Mutating a nanobody against an Aureivirga monooxygenase family protein

The target is an antibiotic biosynthesis monooxygenase family protein from Aureivirga, possibly a single domain of it: MKKTKDFTNCYAVIFVSERTDFDEEGYQKMAVEIENLVHKQNGFLGLDFGKDEKRITISYWETLEDIKNWKNNPRHQKAIADGKAKWYKNYSLRICKIEKSYDWELL

The starting nanobody, numbered sequentially along its chain: QVQLVESGGGLVQAGGSLRLSCAASGITVDDYIMAWYRQDPGKQRALVARIFYTGYTRYDDSVKGRFTISRDNAKNTVHLQMNSLKPEDTAVYYCNALLTSRNLSYWGQGTQVTVSS

The two are predicted to dock like this:
């Protein structure tokens, strides 16, 4: 039994952002809500998160249509609007097709 | 301890049917995105069918209309009904369980399907 994620021919959405200092409590509440909701979306396969100077979220999806459906989700739309209005200084979003996927683990 | 055990593979003539089963222990199949993958010699595993938390299913184009993935929560198993089998369906088939909230994925050991012409 191995813990192996295989996302070959799936899609990654790379979201890189910088936060404002505004409304940390509201941002954290939104982040929890969106994370709980996204795990129930058809086509969602997982995410990775990193933070240093910037916040990086990589979400994994089975199809482009699944990404589109998630973008159009009303609660997600509100989070996007609130993000532009108060939480983010900037962000970038890149939708990528994963051509090859493999994992490695230290034993 | 999580274990996925595939069964139901074997030798079958083209046009025939097989039903693969994946018995799970240490997890509840209803809490995972379950899938069947296939592997040809020297190649990476390729998705065949997937069933999401909601019961929604996805299939590789080559098997649509011929294969059906299903979940039996009472028996904690996942099945792949394989109809109208072709020689090109010959492969080792693996059961996979994915828990998106923890980025965890488990694999079974595989079951051989061989389709003769």
């Amino acid at each position: 039994m191995k813990k192996t994620k295989d996302f070959t021919n799936c899609y990654a959405v790379i979201f890189v952002s910088e936060r404002t200092d505004f409304d940390e409590e509201g941002y954290q509440k939104m982040a929890v809500e969106i994370e709980n909701l996204v795990h129930k979306q058809n086509g969602f396969l997982g995410l990775d998160f990193g933070k240093d100077e910037k916040r990086i979220t990589i979400s994994y999806w089975e199809t482009l249509e699944d990404i589109k459906n998630w973008k159009n989700n009303p609660r997600h739309q509100k989070a996007i609007a609130d993000g532009k209005a108060k939480w983010y200084k900037n962000y970038s979003l890149r939708i990528c097709k994963i051509e090859k996927s493999y994992d490695w683990e230290l034993l | 301890q999580v274990q996925l055990v595939e069964s139901g593979g074997g030798l079958v003539q083209a046009g025939g049917s097989l039903r693969l089963s994946c018995a799970a222990s240490g997890i509840t199949v209803d809490d995972y995105i379950m899938a069947w993958y296939r592997q040809d010699p020297g190649k990476q595993r390729a998705l065949v069918a997937r069933i999401f938390y909601t019961g929604y299913t996805r299939y590789d184009d080559s098997v649509k209309g011929r294969f059906t993935i299903s979940r039996d929560n009472a028996k904690n198993t996942v099945h792949l009904q394989m109809n109208s089998l072709k020689p090109e369906d010959t492969a080792v088939y693996y059961c996979n369980a994915l828990l998106t909230s923890r980025n965890l994925s488990y694999w079974g050991q595989g079951t051989q399907v061989t389709v003769s012409s």

Nothing here has been tested at the bench, so all structures and effects on binding are computed predictions.

1. With I33Q+F52D+T54R, predicted affinity falls sharply, and the model cannot place the binder reliably. In the starting design, CDR1's I33 only grazes target F44. In CDR2, F52 rests against target N42 and G43, and T54 hydrogen bonds to N42. Trading a ring for a small charged group plausibly costs that packing, though any of the three mutations could be responsible.

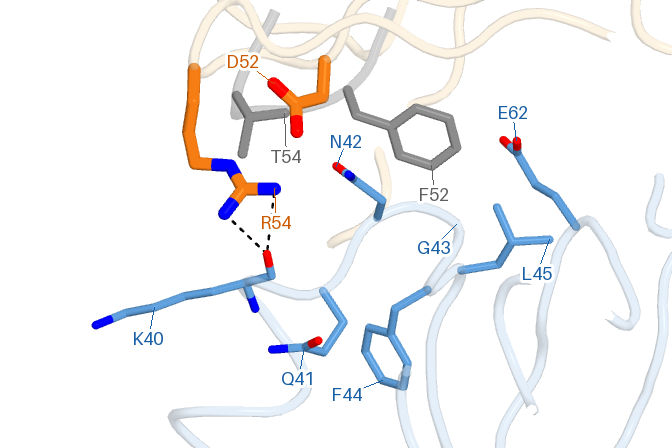
F52D and T54R near target N42, G43 and E62, with old side chains in gray, new ones in orange and target residues in blue. Here and below, any dashes link polar atoms that lie close in one sampled model; the text counts only contacts that most of the models share.

2. R50H+F52P+Y106T also brings a large decrease in predicted affinity, with no dependable binding mode. The binder's R50 in CDR2 normally lies against target L45 and forms a salt bridge with E62, while Y106 in CDR3 touches target M1 and K3. Histidine is shorter than arginine and mostly neutral, and proline may distort CDR2.

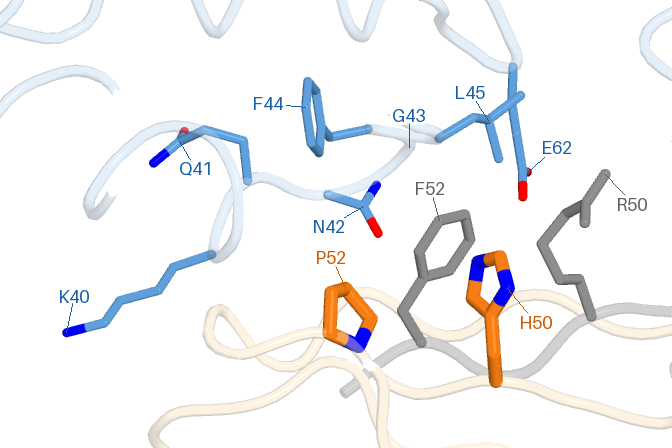
F52P and R50H beside target G43, L45 and E62.

3. For Y53F+T100A+N103Y, predicted affinity drops steeply and the complex becomes uncertain. Binder Y53 originally leans on target H39. In CDR3, T100 hydrogen bonds to H39 and fits against target F44, L45 and G46, while N103 hydrogen bonds to target D48 and the L47 backbone. Alanine lacks threonine's hydroxyl, and tyrosine is unlikely to reproduce asparagine's short-range bonds.

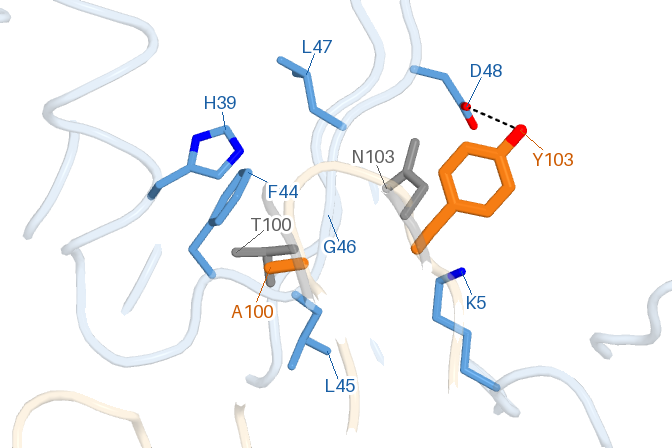
T100A and N103Y with target H39, L47 and D48.

4. L98F+T100W+Y106E makes predicted affinity fall a long way, leaving no trustworthy pose. L98, in the binder's CDR3, shares target L45 with T100, so two larger rings may crowd that spot. The mutant also replaces the binder ring next to target M1 and K3 with an acid.

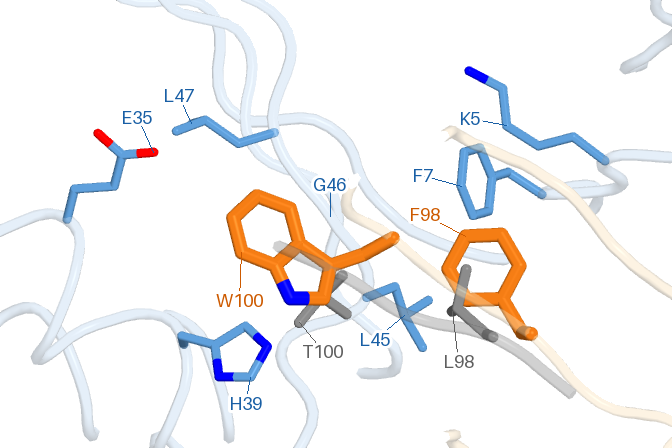
T100W and L98F around target H39, L45 and G46.

5. T54H+L98W+T100Q leads to a large fall in predicted affinity. The mutant has no clear placement, so its contacts are unknown. Both binder threonines had hydrogen bonded to the target, T54 to N42 and T100 to H39. Their replacements are polar but longer, and tryptophan adds bulk by target L45, so poor fit is a reasonable guess.

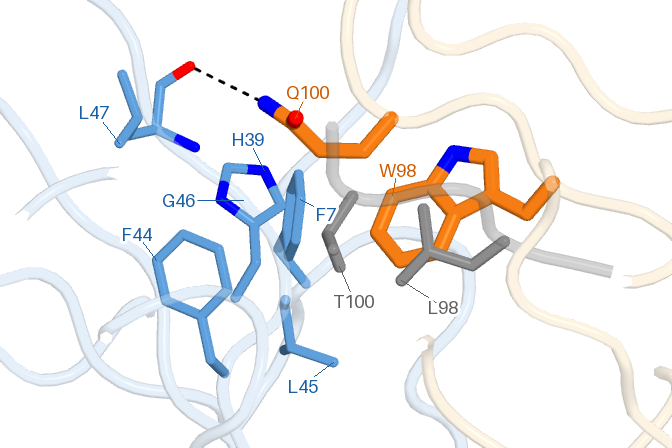
T100Q and L98W near target H39, F44 and L45.

6. Under R50Y+F52N+S105T, predicted affinity decreases greatly and the binder finds no convincing position. Tyrosine cannot keep the salt bridge to target E62, and asparagine offers less surface to target N42 and G43. S105T is a milder change, at a CDR3 serine that hydrogen bonds to the backbone of target T4.

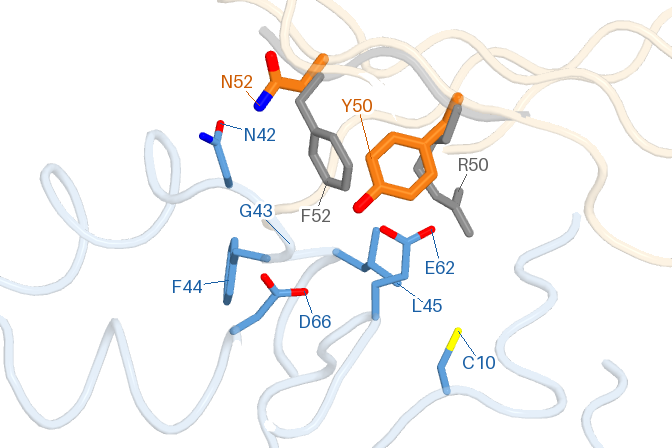
F52N and R50Y, superimposed on the earlier design's pose, near target N42, L45 and E62.

7. R58L+L98V+S101A sends predicted affinity far down, again without a reliable complex. The binder's R58, in CDR2, forms salt bridges with target E62 and D66, which leucine cannot do. The two CDR3 mutations trim side chains that touch target L45 and H39, respectively, and may add to the loss.

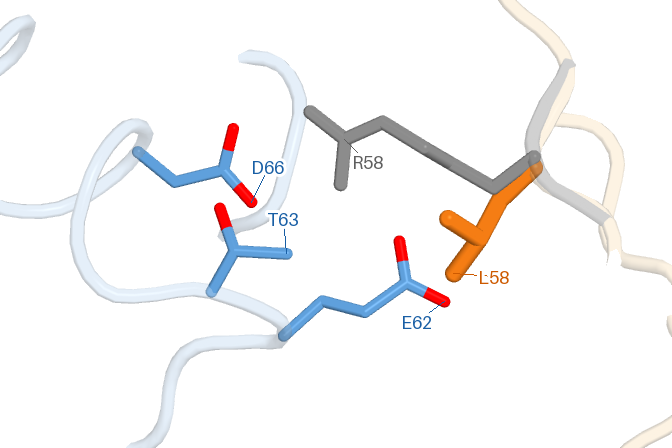
R58L, superimposed on the earlier design's pose, beside target E62, T63 and D66.

8. R50F alone is enough for predicted affinity to fall sharply, and the model no longer settles on a pose. Phenylalanine could in principle cover target L45, but it has no charge to pair with target E62. Arginine seems to suit this spot because it offers both a flexible hydrocarbon stem and a positive tip. Losing it could also account for mutants 2 and 6.

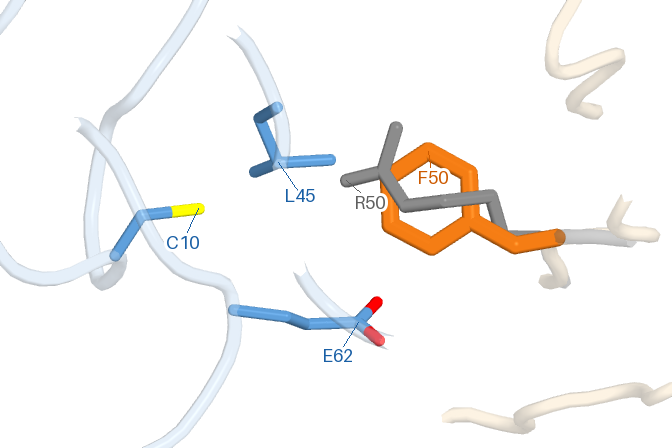
R50F, superimposed on the earlier design's pose, with target C10, L45 and E62.

9. With N103V+L104F+Y106D, predicted affinity decreases steeply and the docking is unresolved. Valine's side chain cannot make the hydrogen bonds that binder N103 offers to target L47 and D48. Binder L104 and Y106 both lie against target K3, so that contact may be disturbed too.

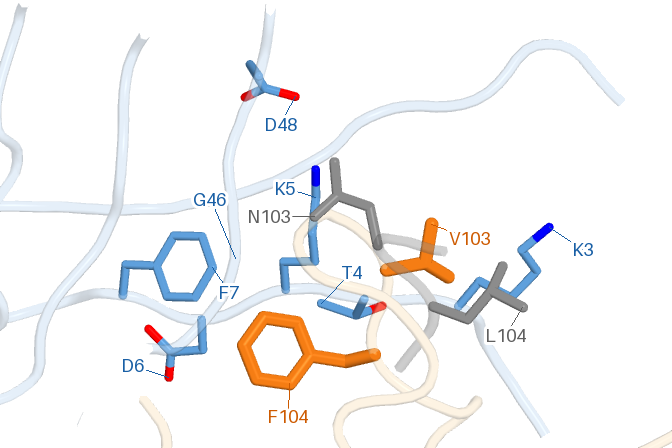
N103V and L104F, superimposed on the earlier design's pose, near target K3, G46 and D48.

10. N96L+T100M+Y106W produces a large drop in predicted affinity and no credible pose. Binder N96, in CDR3, has no lasting target contact, so any effect there may be indirect. Methionine removes the hydroxyl that bonds to target H39, and tryptophan enlarges the ring by target M1 and K3. Alanine, tryptophan, glutamine and methionine at binder position 100 have all fared badly, though always alongside other mutations.

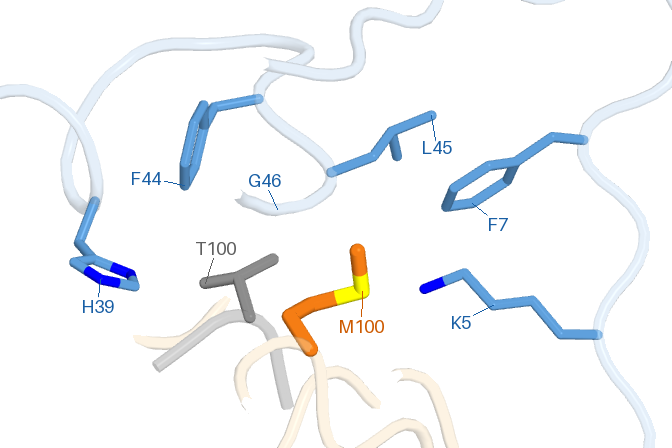
T100M among target H39, F44, L45 and G46.

11. For R50L+S101R+S105T, predicted affinity falls heavily, and the binder's placement is uncertain. Leucine gives up the salt bridge to target E62, which, given mutant 8, may be explanation enough. That leaves little to conclude about the two binder serines, which sit by target H39 and T4.

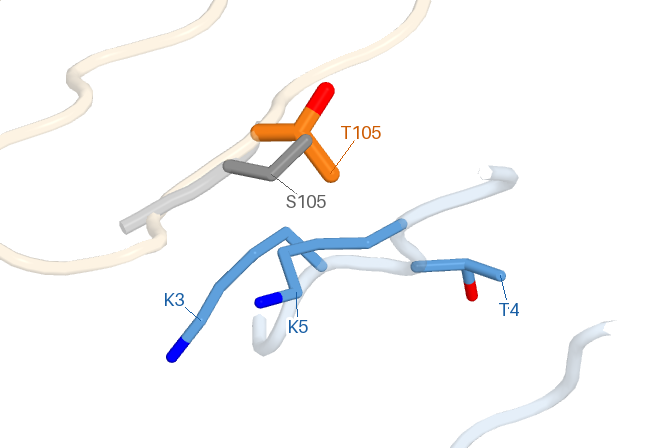
S105T next to target K3, T4 and K5.

12. With Y56L+L99D+S105W, predicted affinity rises sharply, and this replaces the start as the best design so far. Binder W105 trades serine's bond to the target T4 backbone for packing across target K5, D6 and F7. L56, in CDR2, touches target N42 as the tyrosine did, and CDR3 position 99 has no steady contact before or after. Elsewhere, binder Y37 gains contact with target D6 and binder T54 with target N42, while binder S101 slips from target H39. The broad tryptophan surface is a plausible contributor, but this mutant does not isolate it.

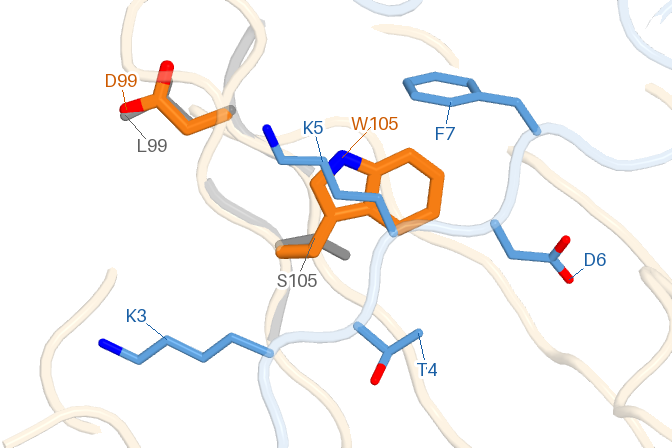
S105W and L99D near target K5, D6 and F7.

13. Adding R58H to mutant 12 makes predicted affinity decrease. Histidine hydrogen bonds to target E62 and lies against E62 and T63, and binder R50 also gains packing on E62. However, position 58 loses its salt bridges to target E62 and D66. This acidic patch apparently prefers a long, positively charged partner.

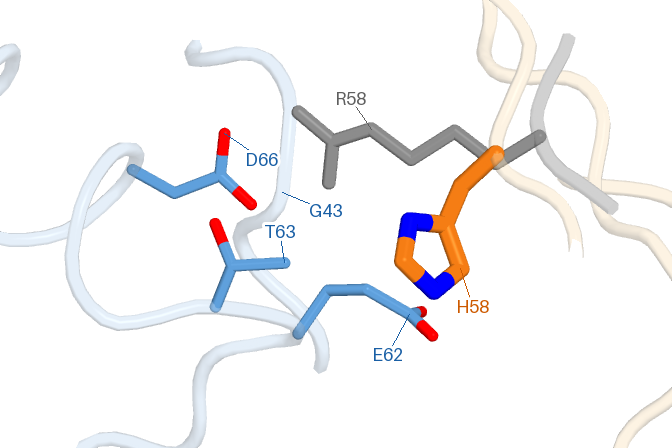
R58H beside target E62, T63 and D66.

14. F52N+R58N+W105Y, also made on mutant 12, causes predicted affinity to fall steeply, with no reliable pose. It removes the binder ring now lying on target G43 and E62, drops the salt bridges to target E62 and D66, and shrinks the ring covering target K5 to F7. Whether tyrosine alone would serve at binder position 105 remains open.

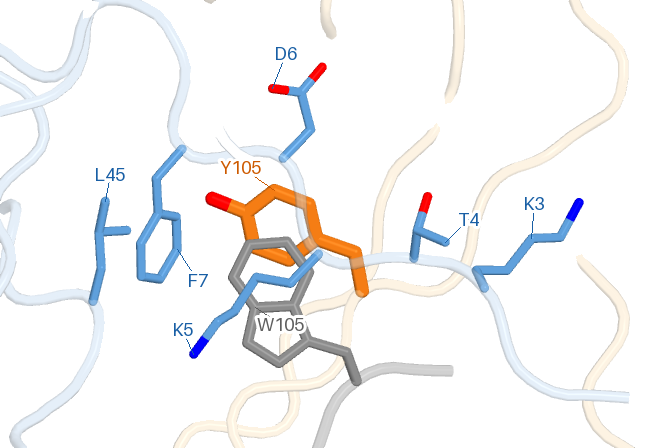
W105Y alongside target K5, D6 and F7.

15. On adding Y106L to mutant 12, predicted affinity increases, making this the best design so far. The tyrosine had rested on target M1 and K3, whereas the leucine makes no steady contact in this model. The contacts do not explain the gain, but the ring is evidently dispensable here.

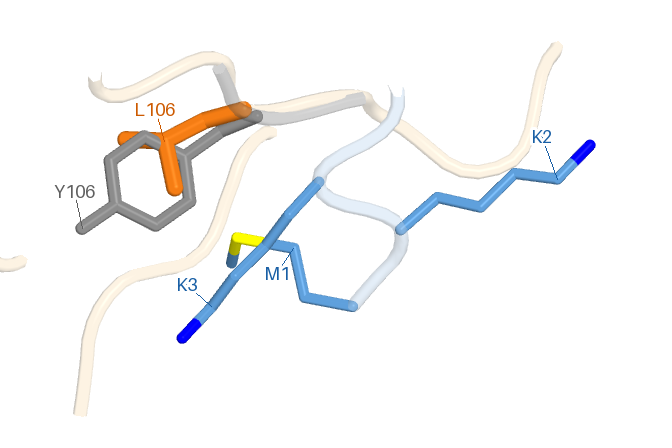
Y106L near target M1, K2 and K3.

16. With F52Y+S101R+W105S on mutant 15, predicted affinity falls. Binder Y52 keeps the packing on target N42 and G43, reaches L45 and hydrogen bonds to E62, which binder R58 now also rests against. Where S101 only brushed target H39, R101 lies against it and hydrogen bonds to target N36. Binder S105 regains the bond to the target T4 backbone and still touches K5, but loses D6 and F7. That lost coverage may outweigh the new contacts.

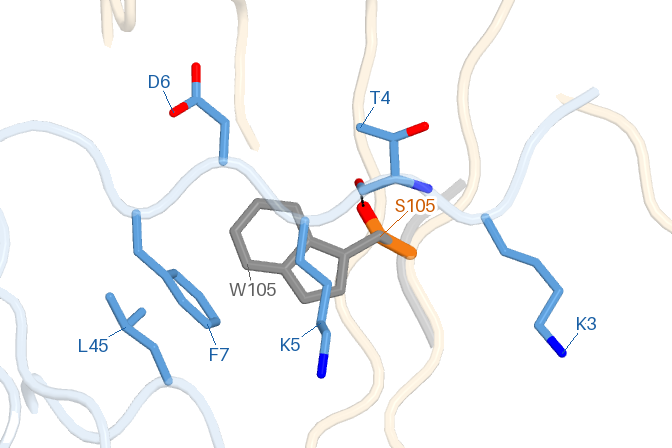
W105S with target T4, K5, D6 and F7.

17. With F52Y+T54S+S101R on mutant 15, predicted affinity rises, and all three mutations join the best design so far. Binder Y52, R101 and R58 gain the same contacts as in mutant 16, including the hydrogen bonds to target E62 and N36. Binder S54 keeps the hydrogen bond to target N42 but loses threonine's packing there. The two mutants differ only at positions 54 and 105, which suggests that keeping W105 matters, although T54S may contribute too.

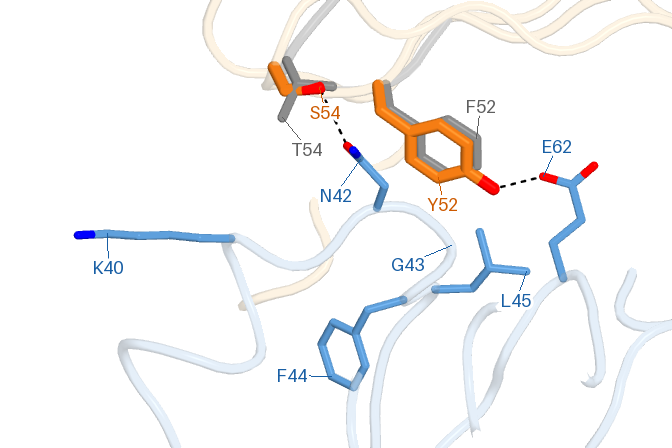
F52Y and T54S near target N42, G43, L45 and E62.

18. W105N on mutant 17 makes predicted affinity decrease. Asparagine touches target T4 and hydrogen bonds to its backbone, but leaves K5, D6 and F7 uncovered. This single mutation supports the idea that broad packing along the target's N-terminal loop is worth more than one backbone hydrogen bond.

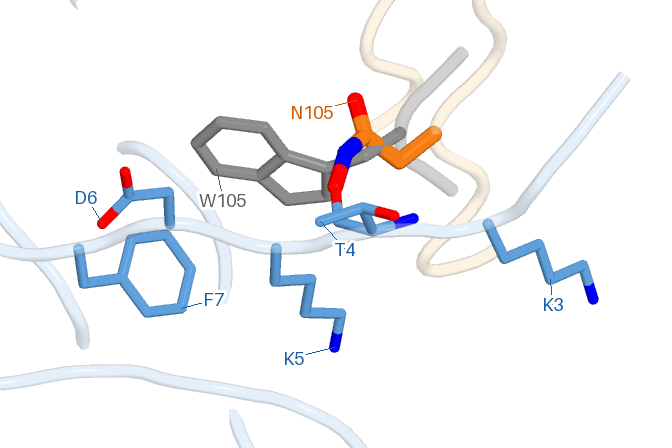
W105N beside target T4, K5, D6 and F7.

Mutant 17 is the best design overall, with a confidently modelled interface and predicted affinity far above the start. It carries F52Y+T54S+Y56L+L99D+S101R+S105W+Y106L.

Its sequence is: QVQLVESGGGLVQAGGSLRLSCAASGITVDDYIMAWYRQDPGKQRALVARIYYSGLTRYDDSVKGRFTISRDNAKNTVHLQMNSLKPEDTAVYYCNALDTRRNLWLWGQGTQVTVSS

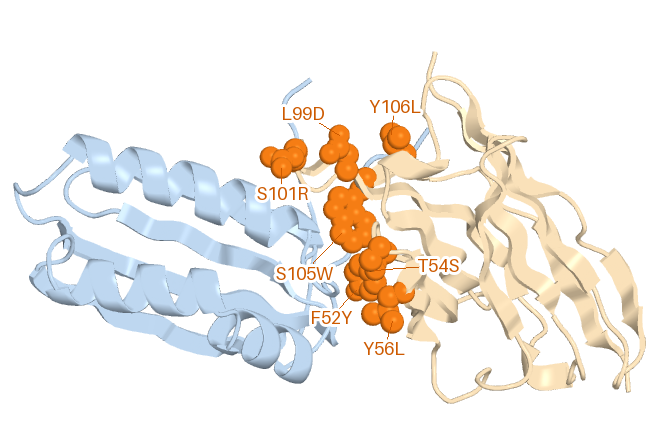
The whole final complex, with the target in pale blue, the binder in pale orange and side chains that differ from the start as orange spheres.

For this target, the predictions favor arginines at binder positions 50 and 58, facing target E62 and, for R58, D66 as well. They also favor tryptophan at binder position 105, spread over target K5, D6 and F7. Single mutations support all three choices.

The other preferences are less certain because they come from combined mutations. Binder position 52 appears to suit an aromatic ring over target N42 and G43, with tyrosine adding a bond to E62. Position 54 keeps a small hydroxyl for target N42, and R101 reaches target N36 and H39. Binder L98 and T100 fit against target L45, with T100 bonding to H39, while binder N103 bonds to the target L47 backbone. Leucine is preferred to tyrosine at binder position 106 and touches target M1 in the final model, where framework W107 bonds to the target T4 backbone.

The predictions argue against removing the charge at binder position 50 or 58 and against a small polar residue at 105. More tentatively, they disfavor losing the ring at 52, adding bulk at 98, or replacing T100 or N103.